# Mutating a nanobody against the FAD assembly factor SdhE

Target, SdhE: MTEPAETRLKRLRMRSMRRGIKEMDILLMRFSEARLATLTPAELDLYEVLLEENDQDLYQWVTGQTDPPEHLAPLIAQVRAVSTG

Starting binder, a nanobody (VHH): QVQLVESGGGLVQPGGSLRLSCAASGSTFSINNMGWYRQAPGKQRELVAHIILLVILDYADSVKGRFTISRDNAKNTVYLQMNSLKPEDTAVYYCNERTLGPPRYDPGKYEFYDSWGQGTQVTVSS

The predicted pose of the binder on its target:
Amino acid sequence: MTEPAETRLKRLRMRSMRRGIKEMDILLMRFSEARLATLTPAELDLYEVLLEENDQDLYQWVTGQTDPPEHLAPLIAQVRAVSTG
Amino acid sequence: QVQLVESGGGLVQPGGSLRLSCAASGSTFSINNMGWYRQAPGKQRELVAHIILLVILDYADSVKGRFTISRDNAKNTVYLQMNSLKPEDTAVYYCNERTLGPPRYDPGKYEFYDSWGQGTQVTVSS
Repeated sequence: MTEPAETRLKRLRMRSMRRGIKEMDILLMRFSEARLATLTPAELDLYEVLLEENDQDLYQWVTGQTDPPEHLAPLIAQVRAVSTG
Repeated sequence: QVQLVESGGGLVQPGGSLRLSCAASGSTFSINNMGWYRQAPGKQRELVAHIILLVILDYADSVKGRFTISRDNAKNTVYLQMNSLKPEDTAVYYCNERTLGPPRYDPGKYEFYDSWGQGTQVTVSS
């Protein structure tokens, strides 16, 4: 099913806000508000992959406690950058 | 092992201001989720302000608009700017750092671990 671009962004914003850890709610919500509308289609595909990861791993990757998988590392760096300036 | 050292407490008149500092050492990557708590005599320790990276997560309702949490990543230091101080703000203020523990044998079971400083006394009195 081909999803319209605005519908896709709305869905991804909602998934960003519905996490299991308050820190991840806030960090992904900020990323989605700041960058989601400017991501390329390839980056949006990768963001969908990122959203499938568990919150504990995402937390550790974004805060730098552990290294993300190589394929997610560029996007995790962007998520972190929105919240570190 | 992170070490947290608070400073900036003291005696101040109502309406005055103080700036607390919390210097963190021992790890550069685990010092991203930090906060200030306070404990008045006979009361439970309560959250005052909480920050992750440079993003403010929360303020206690009683300090909203008067206190500001911030951090300087280059110095591994978190600040609490306290304005319009009231006698009710009298307490020991503790710096806190939270880490999420590594995945356990059951990866769905993570725990937050808290580290605390020794505390700094803030007294608001005429």

Numbering is sequential along each chain and follows no antibody scheme. All structures here are computed, and the verdicts come from predicted interface scores, not from measured affinities.

The site is mostly helical. Binder CDR2 lies against target K22, E23, I26, L27, R30, R80, S83 and T84, while CDR3 meets target I21, Q56, Y59, Q60 and Q65. From CDR1, N32 hydrogen-bonds to the backbone of target T63, and N33 to target E23 and Y59.

All mutations are in the binder. Each mutant is compared with the template, the best design so far, which is initially the starting nanobody.

## I52V + V55W + D58L

I52V + V55W + D58L is far inferior by the score. In the template, I52 packs against target E23, L27 and Y59, V55 against R30 and S83, and D58 forms a salt bridge with target K22. The mutant shortens the first, greatly enlarges the second and removes the charge of the third. It has no reliable pose, and the template stays.

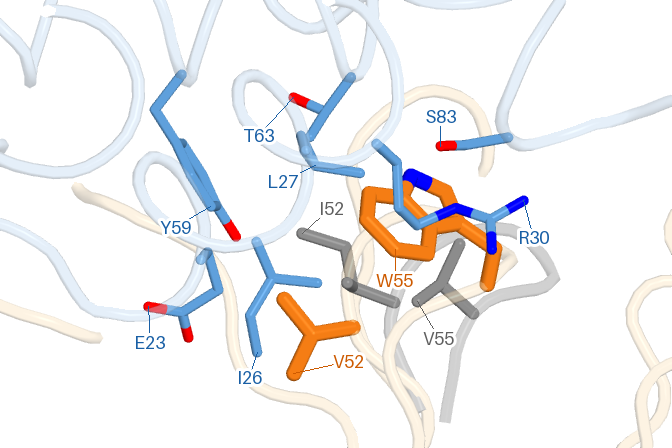
I52V and V55W laid onto the template's pose near target L27, R30 and Y59, with old side chains gray, new ones orange and target residues blue. Here and below, any dashes link polar atoms that lie close in one sampled model; the description keeps to bonds found in a majority of the models.

## I52T + L100H

With I52T + L100H, the modelled interaction gets much weaker, and no dependable pose emerges. Both mutations put polar groups where hydrocarbon packed, including L100 against target Q56 and Y59. Poorer nonpolar packing is a plausible cause.

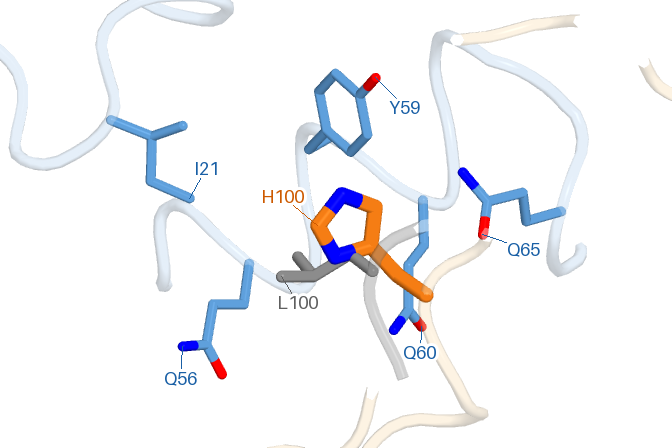
L100H with target Q56, Y59 and Q60.

## L53F + P103A + K109Y

The modelled interface deteriorates with L53F + P103A + K109Y. L53 rests on target R80, S83 and T84; phenylalanine keeps R80 and reaches V62 but leaves the other two. Binder I52 also loses target Y59. Neither CDR3 mutation makes a steady contact, so the ring's altered fit is the likeliest explanation.

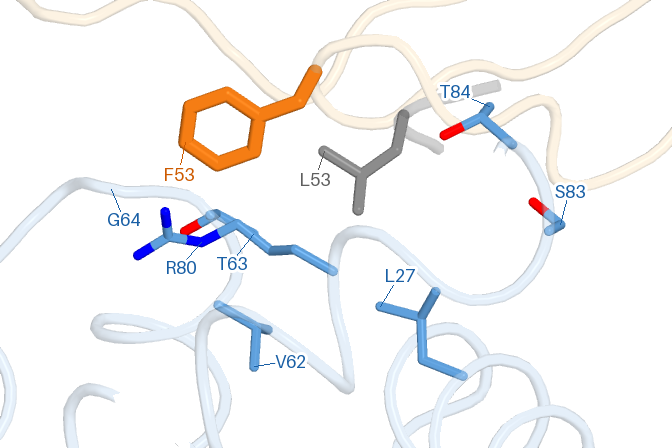
L53F with target V62, R80, S83 and T84.

## L57F + D58Y + R98K

L57F + D58Y + R98K is inferior by the score. F57 covers target E23 and I26 as leucine did, and K98, like arginine, only grazes target Y59. Y58, however, gives up the salt bridge to target K22 without replacing it. Binder N33 loses its bond to E23, and I52 slips off L27 and Y59. These losses apparently outweigh new packing of binder L100 on target Q60.

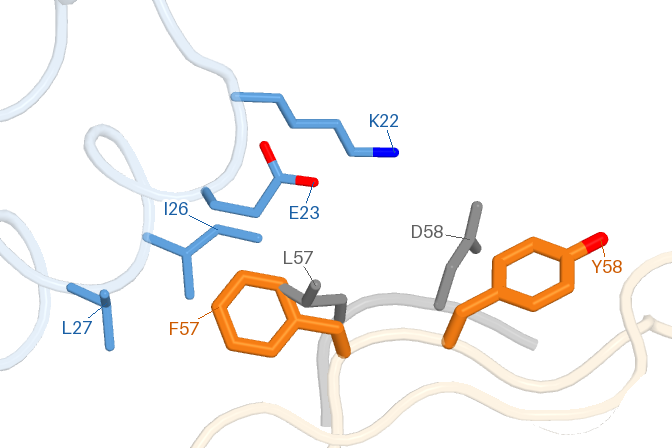
L57F and D58Y with target K22, E23 and I26.

## V55H + L57H

V55H + L57H makes the modelled interaction much weaker, leaving the pose uncertain. Polar rings replace the aliphatic groups that lay on target R30 and S83, and on E23 and I26. Even charged target residues offer carbon stems for packing, which histidine may cover poorly.

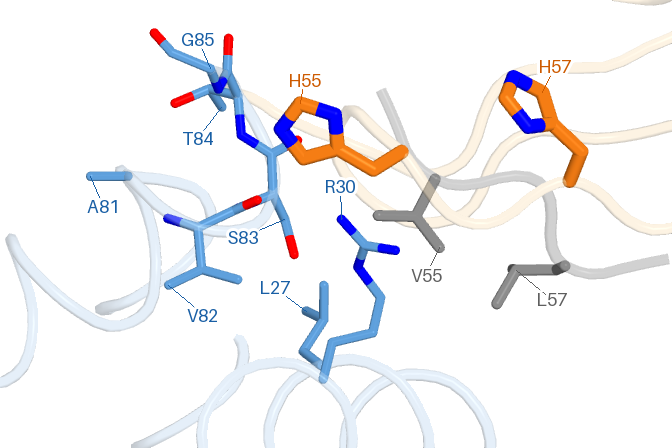
V55H and L57H laid onto the template's pose near target L27, R30 and S83.

## F29S + V55N + T99S

For F29S + V55N + T99S, the modelled interface deteriorates sharply and cannot be placed with confidence. F29 and T99 only brush target Q65, whereas V55 packs on target R30 and S83. Suspicion therefore falls on the polar amide at 55, although it is not tested alone.

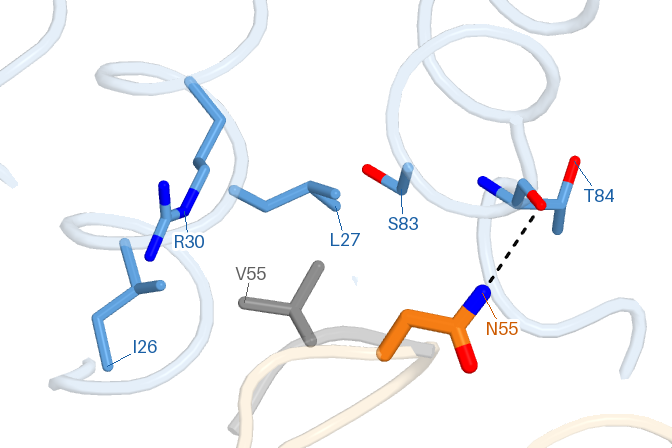
V55N with target I26, R30 and S83.

## N33K + L54I + L57Q

N33K + L54I + L57Q is far inferior by the score and yields no trustworthy pose. Lysine is longer than N33 and cannot accept hydrogen bonds, so it may fit poorly between target E23 and Y59. Isoleucine adds branching beside the L54 backbone bond to target S83, and glutamine brings polarity to target I26. Any of these could contribute.

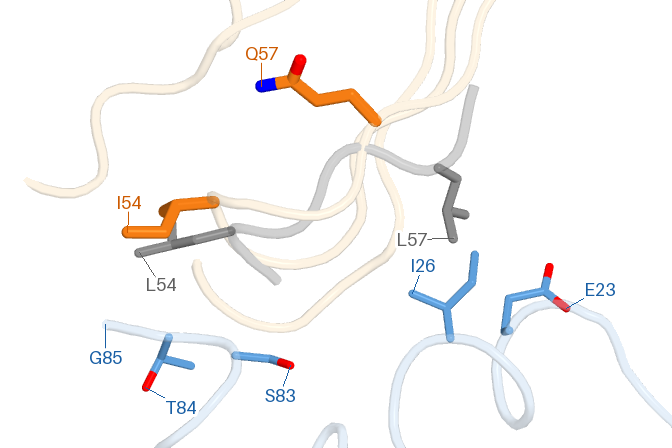
L54I and L57Q with target E23, I26, S83 and T84.

## H50N + L53N + G101D

The modelled interaction gets much weaker with H50N + L53N + G101D, and the pose is unresolved. H50 scarcely meets target E23. More probable causes are the loss of leucine against target R80, S83 and T84, and a charged side chain where the G101 backbone bonds to target Q60.

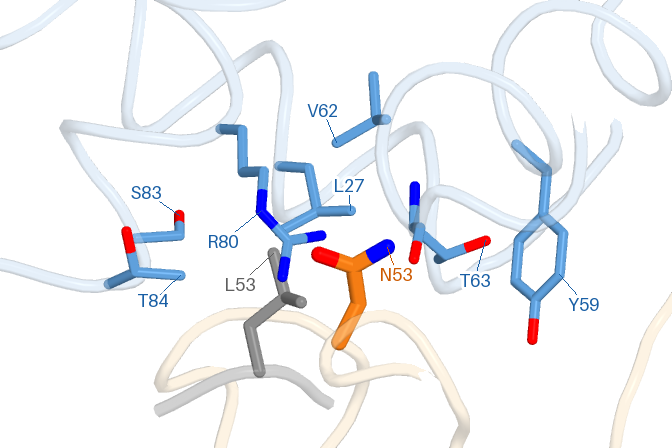
L53N laid onto the template's pose near target R80, S83 and T84.

## I52L + V55S

Under I52L + V55S, the modelled interface deteriorates severely, with no reliable placement. Leucine keeps the volume of I52 but moves its branch, and serine offers target R30 less surface than valine. Both mutations look modest, which suggests that CDR2 depends on a close match of shape.

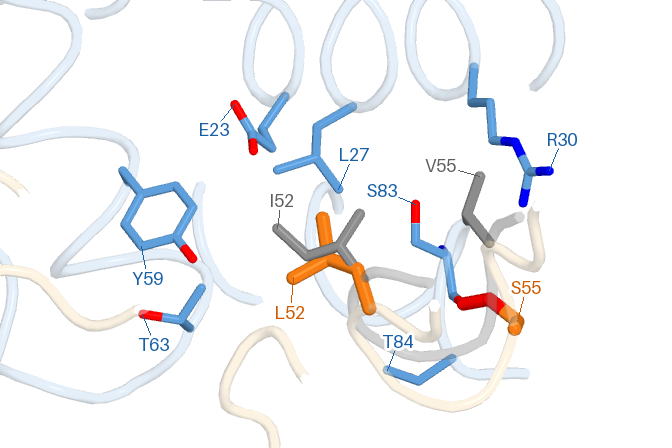
I52L and V55S with target L27, R30, Y59 and S83.

## I52L + L53F + V55N

I52L + L53F + V55N is far inferior by the score and has no settled pose. Each mutation has appeared in an inferior mutant, and combining them brings no rescue. Together they alter much of the packing across target L27, R30 and R80.

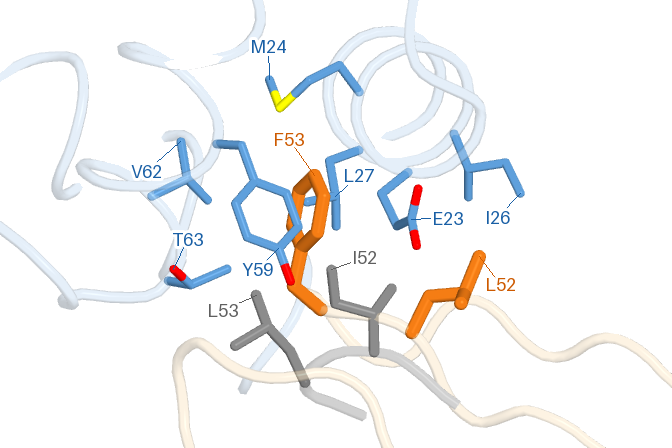
L53F and I52L laid onto the template's pose near target L27, Y59 and V62.

## N33F + L53Q

With N33F + L53Q, the modelled interaction gets far weaker and the placement becomes doubtful. Phenylalanine cannot make the N33 hydrogen bonds to target E23 and Y59, while glutamine replaces the leucine packed on target R80 and T84. Each position seems to receive the chemistry better suited to the other.

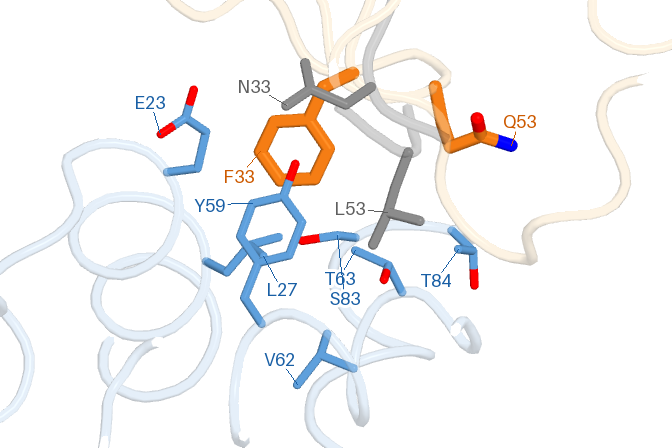
N33F and L53Q with target E23, Y59, S83 and T84.

## L57K + G101T + Y110S

The modelled interface deteriorates greatly with L57K + G101T + Y110S, and no credible pose results. Lysine puts a positive charge near target K22 and I26, threonine restricts the backbone that bonded to target Q60, and serine removes the ring on target Q56. Their effects cannot be separated, and the starting design remains the template.

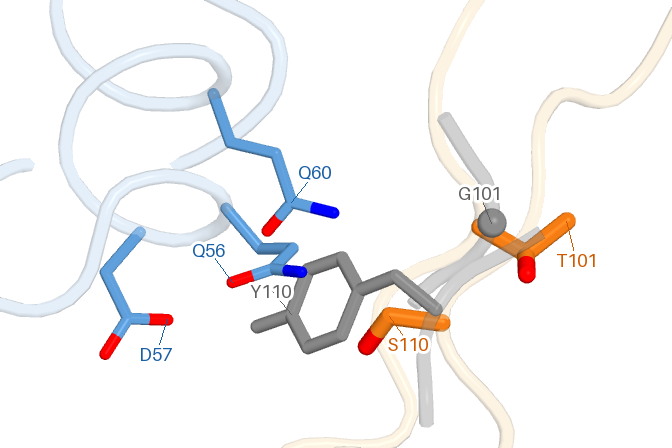
Y110S and G101T with target Q56, D57 and Q60.

## F29V + T99S + P103A

F29V + T99S + P103A is superior by the score and becomes the template. V29 and A103 make no steady contact, and S99 brushes target Q65 as threonine did. Elsewhere, the backbone of binder L57 gains a hydrogen bond to target K22, but the mutated residues' own contacts do not explain the gain. T99S and P103A both appeared in inferior mutants, a reminder that one mutation cannot be judged from a combination.

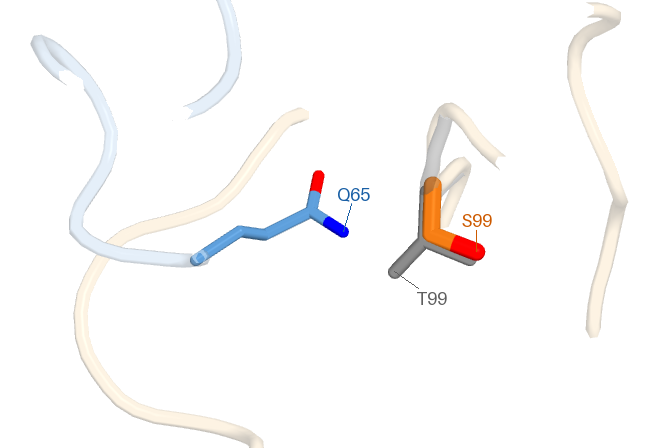
T99S with target Q65.

## I56P + L100W

With I56P + L100W, the modelled interaction gets stronger, and both are carried forward. P56 only skims target I26, like its predecessor. W100 keeps leucine's packing on target Q56 and Y59, extends it to I21 and Q60, and hydrogen-bonds to the Q56 backbone. The backbone bond to target Q65 persists, while that to Q60 goes.

Binder F112 gains packing on target I21, and L57 trades its bond to K22 for packing. The broad indole, with its NH donor, probably helps, though proline may also contribute by stiffening CDR2.

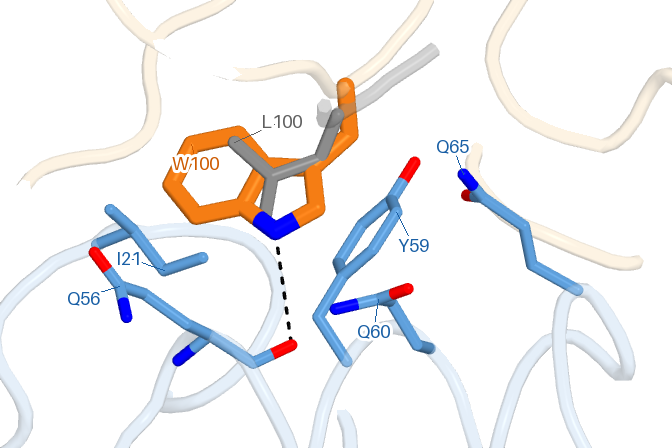
L100W with target I21, Q56, Y59 and Q60.

## N33L + L53G + Y110Q

Against this template, N33L + L53G + Y110Q is far inferior by the score and lacks a dependable pose. It removes the amide bonded to target E23 and Y59, the leucine now spanning L27, R80, S83 and T84, and the ring on Q56. Such widespread losses could readily account for the result.

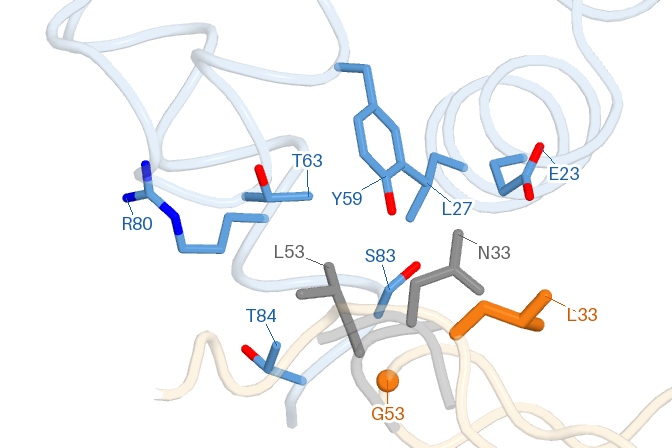
L53G and N33L with target E23, L27, Y59 and R80.

## L57P + R98H + G108R

L57P + R98H + G108R leaves the modelled interaction much weaker and the pose undetermined. Proline probably cannot match leucine's reach across target K22, E23 and I26. R98 now forms a salt bridge with target E23, which the shorter, mostly neutral histidine is unlikely to keep. Arginine also adds bulk where G108 just meets target Q56.

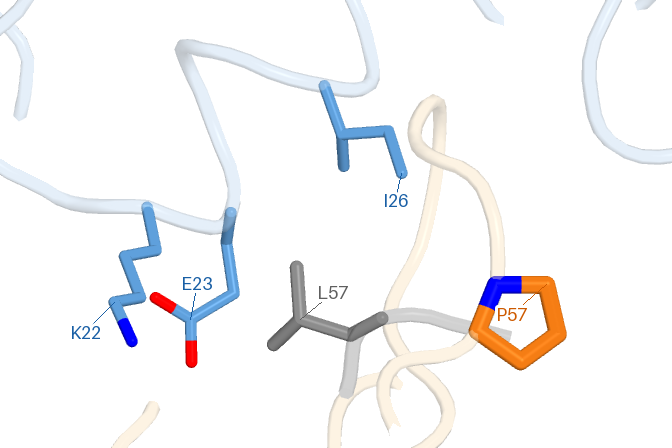
L57P laid onto the template's pose near target K22, E23 and I26.

## I52F + V55T

The modelled interface deteriorates with I52F + V55T, so the template is unchanged. F52 keeps target E23 and Y59 but exchanges L27 for T63. T55, shaped like valine, stays on target R30 and S83 and bonds to the S83 backbone, yet loses I26. Binder L57 leaves target K22.

Binder H50 gains contacts with target K22 and E23, and P56 a backbone bond to R30. These apparently do not repay the lost hydrophobic packing on I26 and L27.

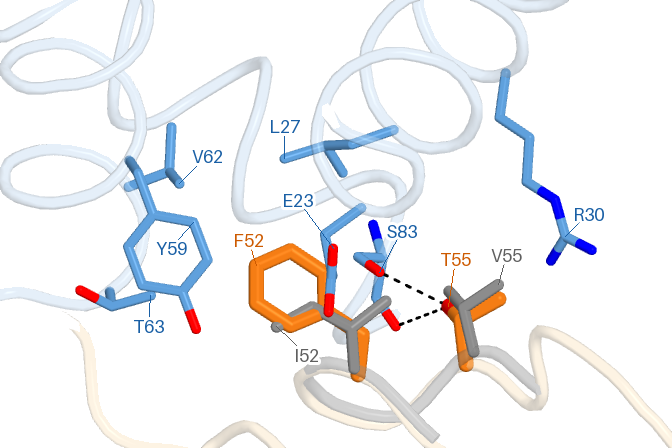
I52F and V55T with target L27, R30, T63 and S83.

## L57Y + Y105D + F112D

L57Y + Y105D + F112D is superior by the score and becomes the template. Y57 preserves the packing on target K22, E23 and I26 and adds a hydrogen bond to E23, a bond that F57 did not make. Position 105 has no steady contact before or after.

D112 abandons phenylalanine's packing on target I21, E23 and Y59. Binder W100 also leaves I21 and Y59, and I52 leaves Y59. In exchange, the R98 backbone bonds to target Y59 and the S99 backbone to Q60 and Q65. Either the tyrosine or this rearrangement of CDR3 may supply the gain.

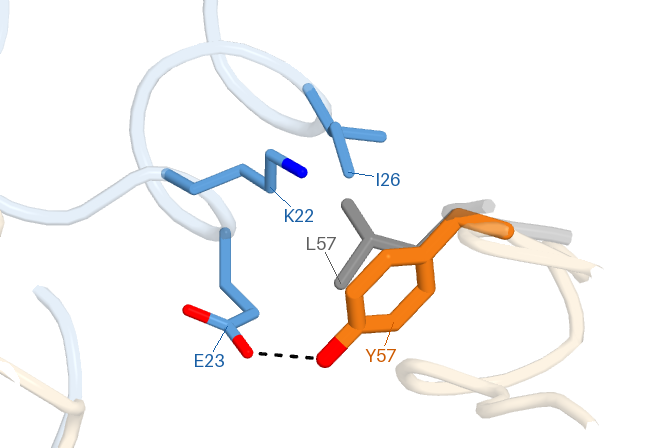
L57Y with target K22, E23 and I26.

## L54P + R104P

With L54P + R104P, the modelled interaction gets much weaker. P54 packs on target S83 and T84 but, lacking an amide hydrogen, loses the backbone bond to S83. In the template, R104 bonds to the backbone of target R19 and G20, packs on G20 and K22, and forms a salt bridge with D25. P104 keeps none of this.

Binder L53 also loses target L27 and S83, and R98 its bond to Y59. New contacts from binder W100 and Y110 evidently fail to compensate, and the template stands.

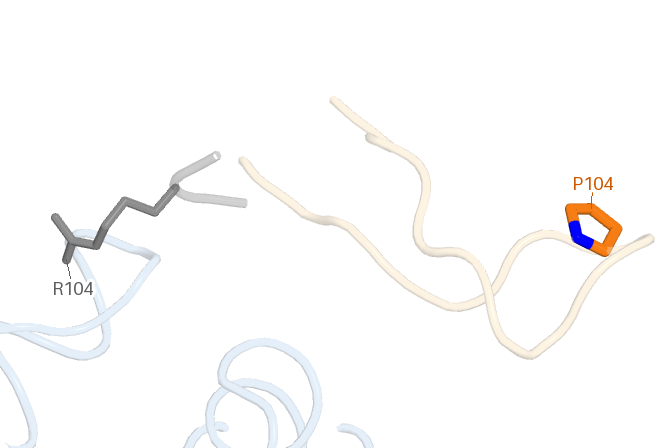
R104P, with the old binder laid onto the new pose and no target residue close enough to be drawn.

## The final design

The best design carries F29V + I56P + L57Y + T99S + L100W + P103A + Y105D + F112D. It is far superior to the start by the score, and its interface is predicted with confidence.

Final binder: QVQLVESGGGLVQPGGSLRLSCAASGSTVSINNMGWYRQAPGKQRELVAHIILLVPYDYADSVKGRFTISRDNAKNTVYLQMNSLKPEDTAVYYCNERSWGPARDDPGKYEDYDSWGQGTQVTVSS

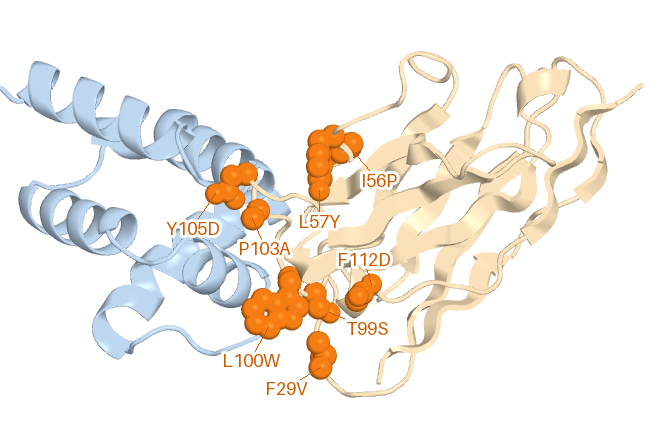
The whole final complex, with the target pale blue, the binder pale orange and side chains that differ from the start as orange spheres.

## What SdhE wants from a binder

The predictions favor closely fitted aliphatic side chains in CDR2: I52 on target I26 and L27, L53 on L27, R80, S83 and T84, and V55 on R30 and S83. Binder L54 supplies a backbone bond to target S83. Position 57 appears to suit tyrosine, which both packs and bonds to target E23.

Around this core, they favor matched polar partners: binder N32 for target T63 and R80, N33 for E23 and Y59, D58 for K22, R98 for E23, and R104 for D25 and the R19–G20 backbone. Along target Q56, Q60 and Q65, the preferred CDR3 combines tryptophan at 100 with backbone bonds from S99 and G101.

Since mutations always come in groups, individual preferences remain inferences. The models argue against reshaping 52, 53 or 55 or making them polar, replacing N33 or G101, removing the charge at 58, and putting proline at 54, 57 or 104.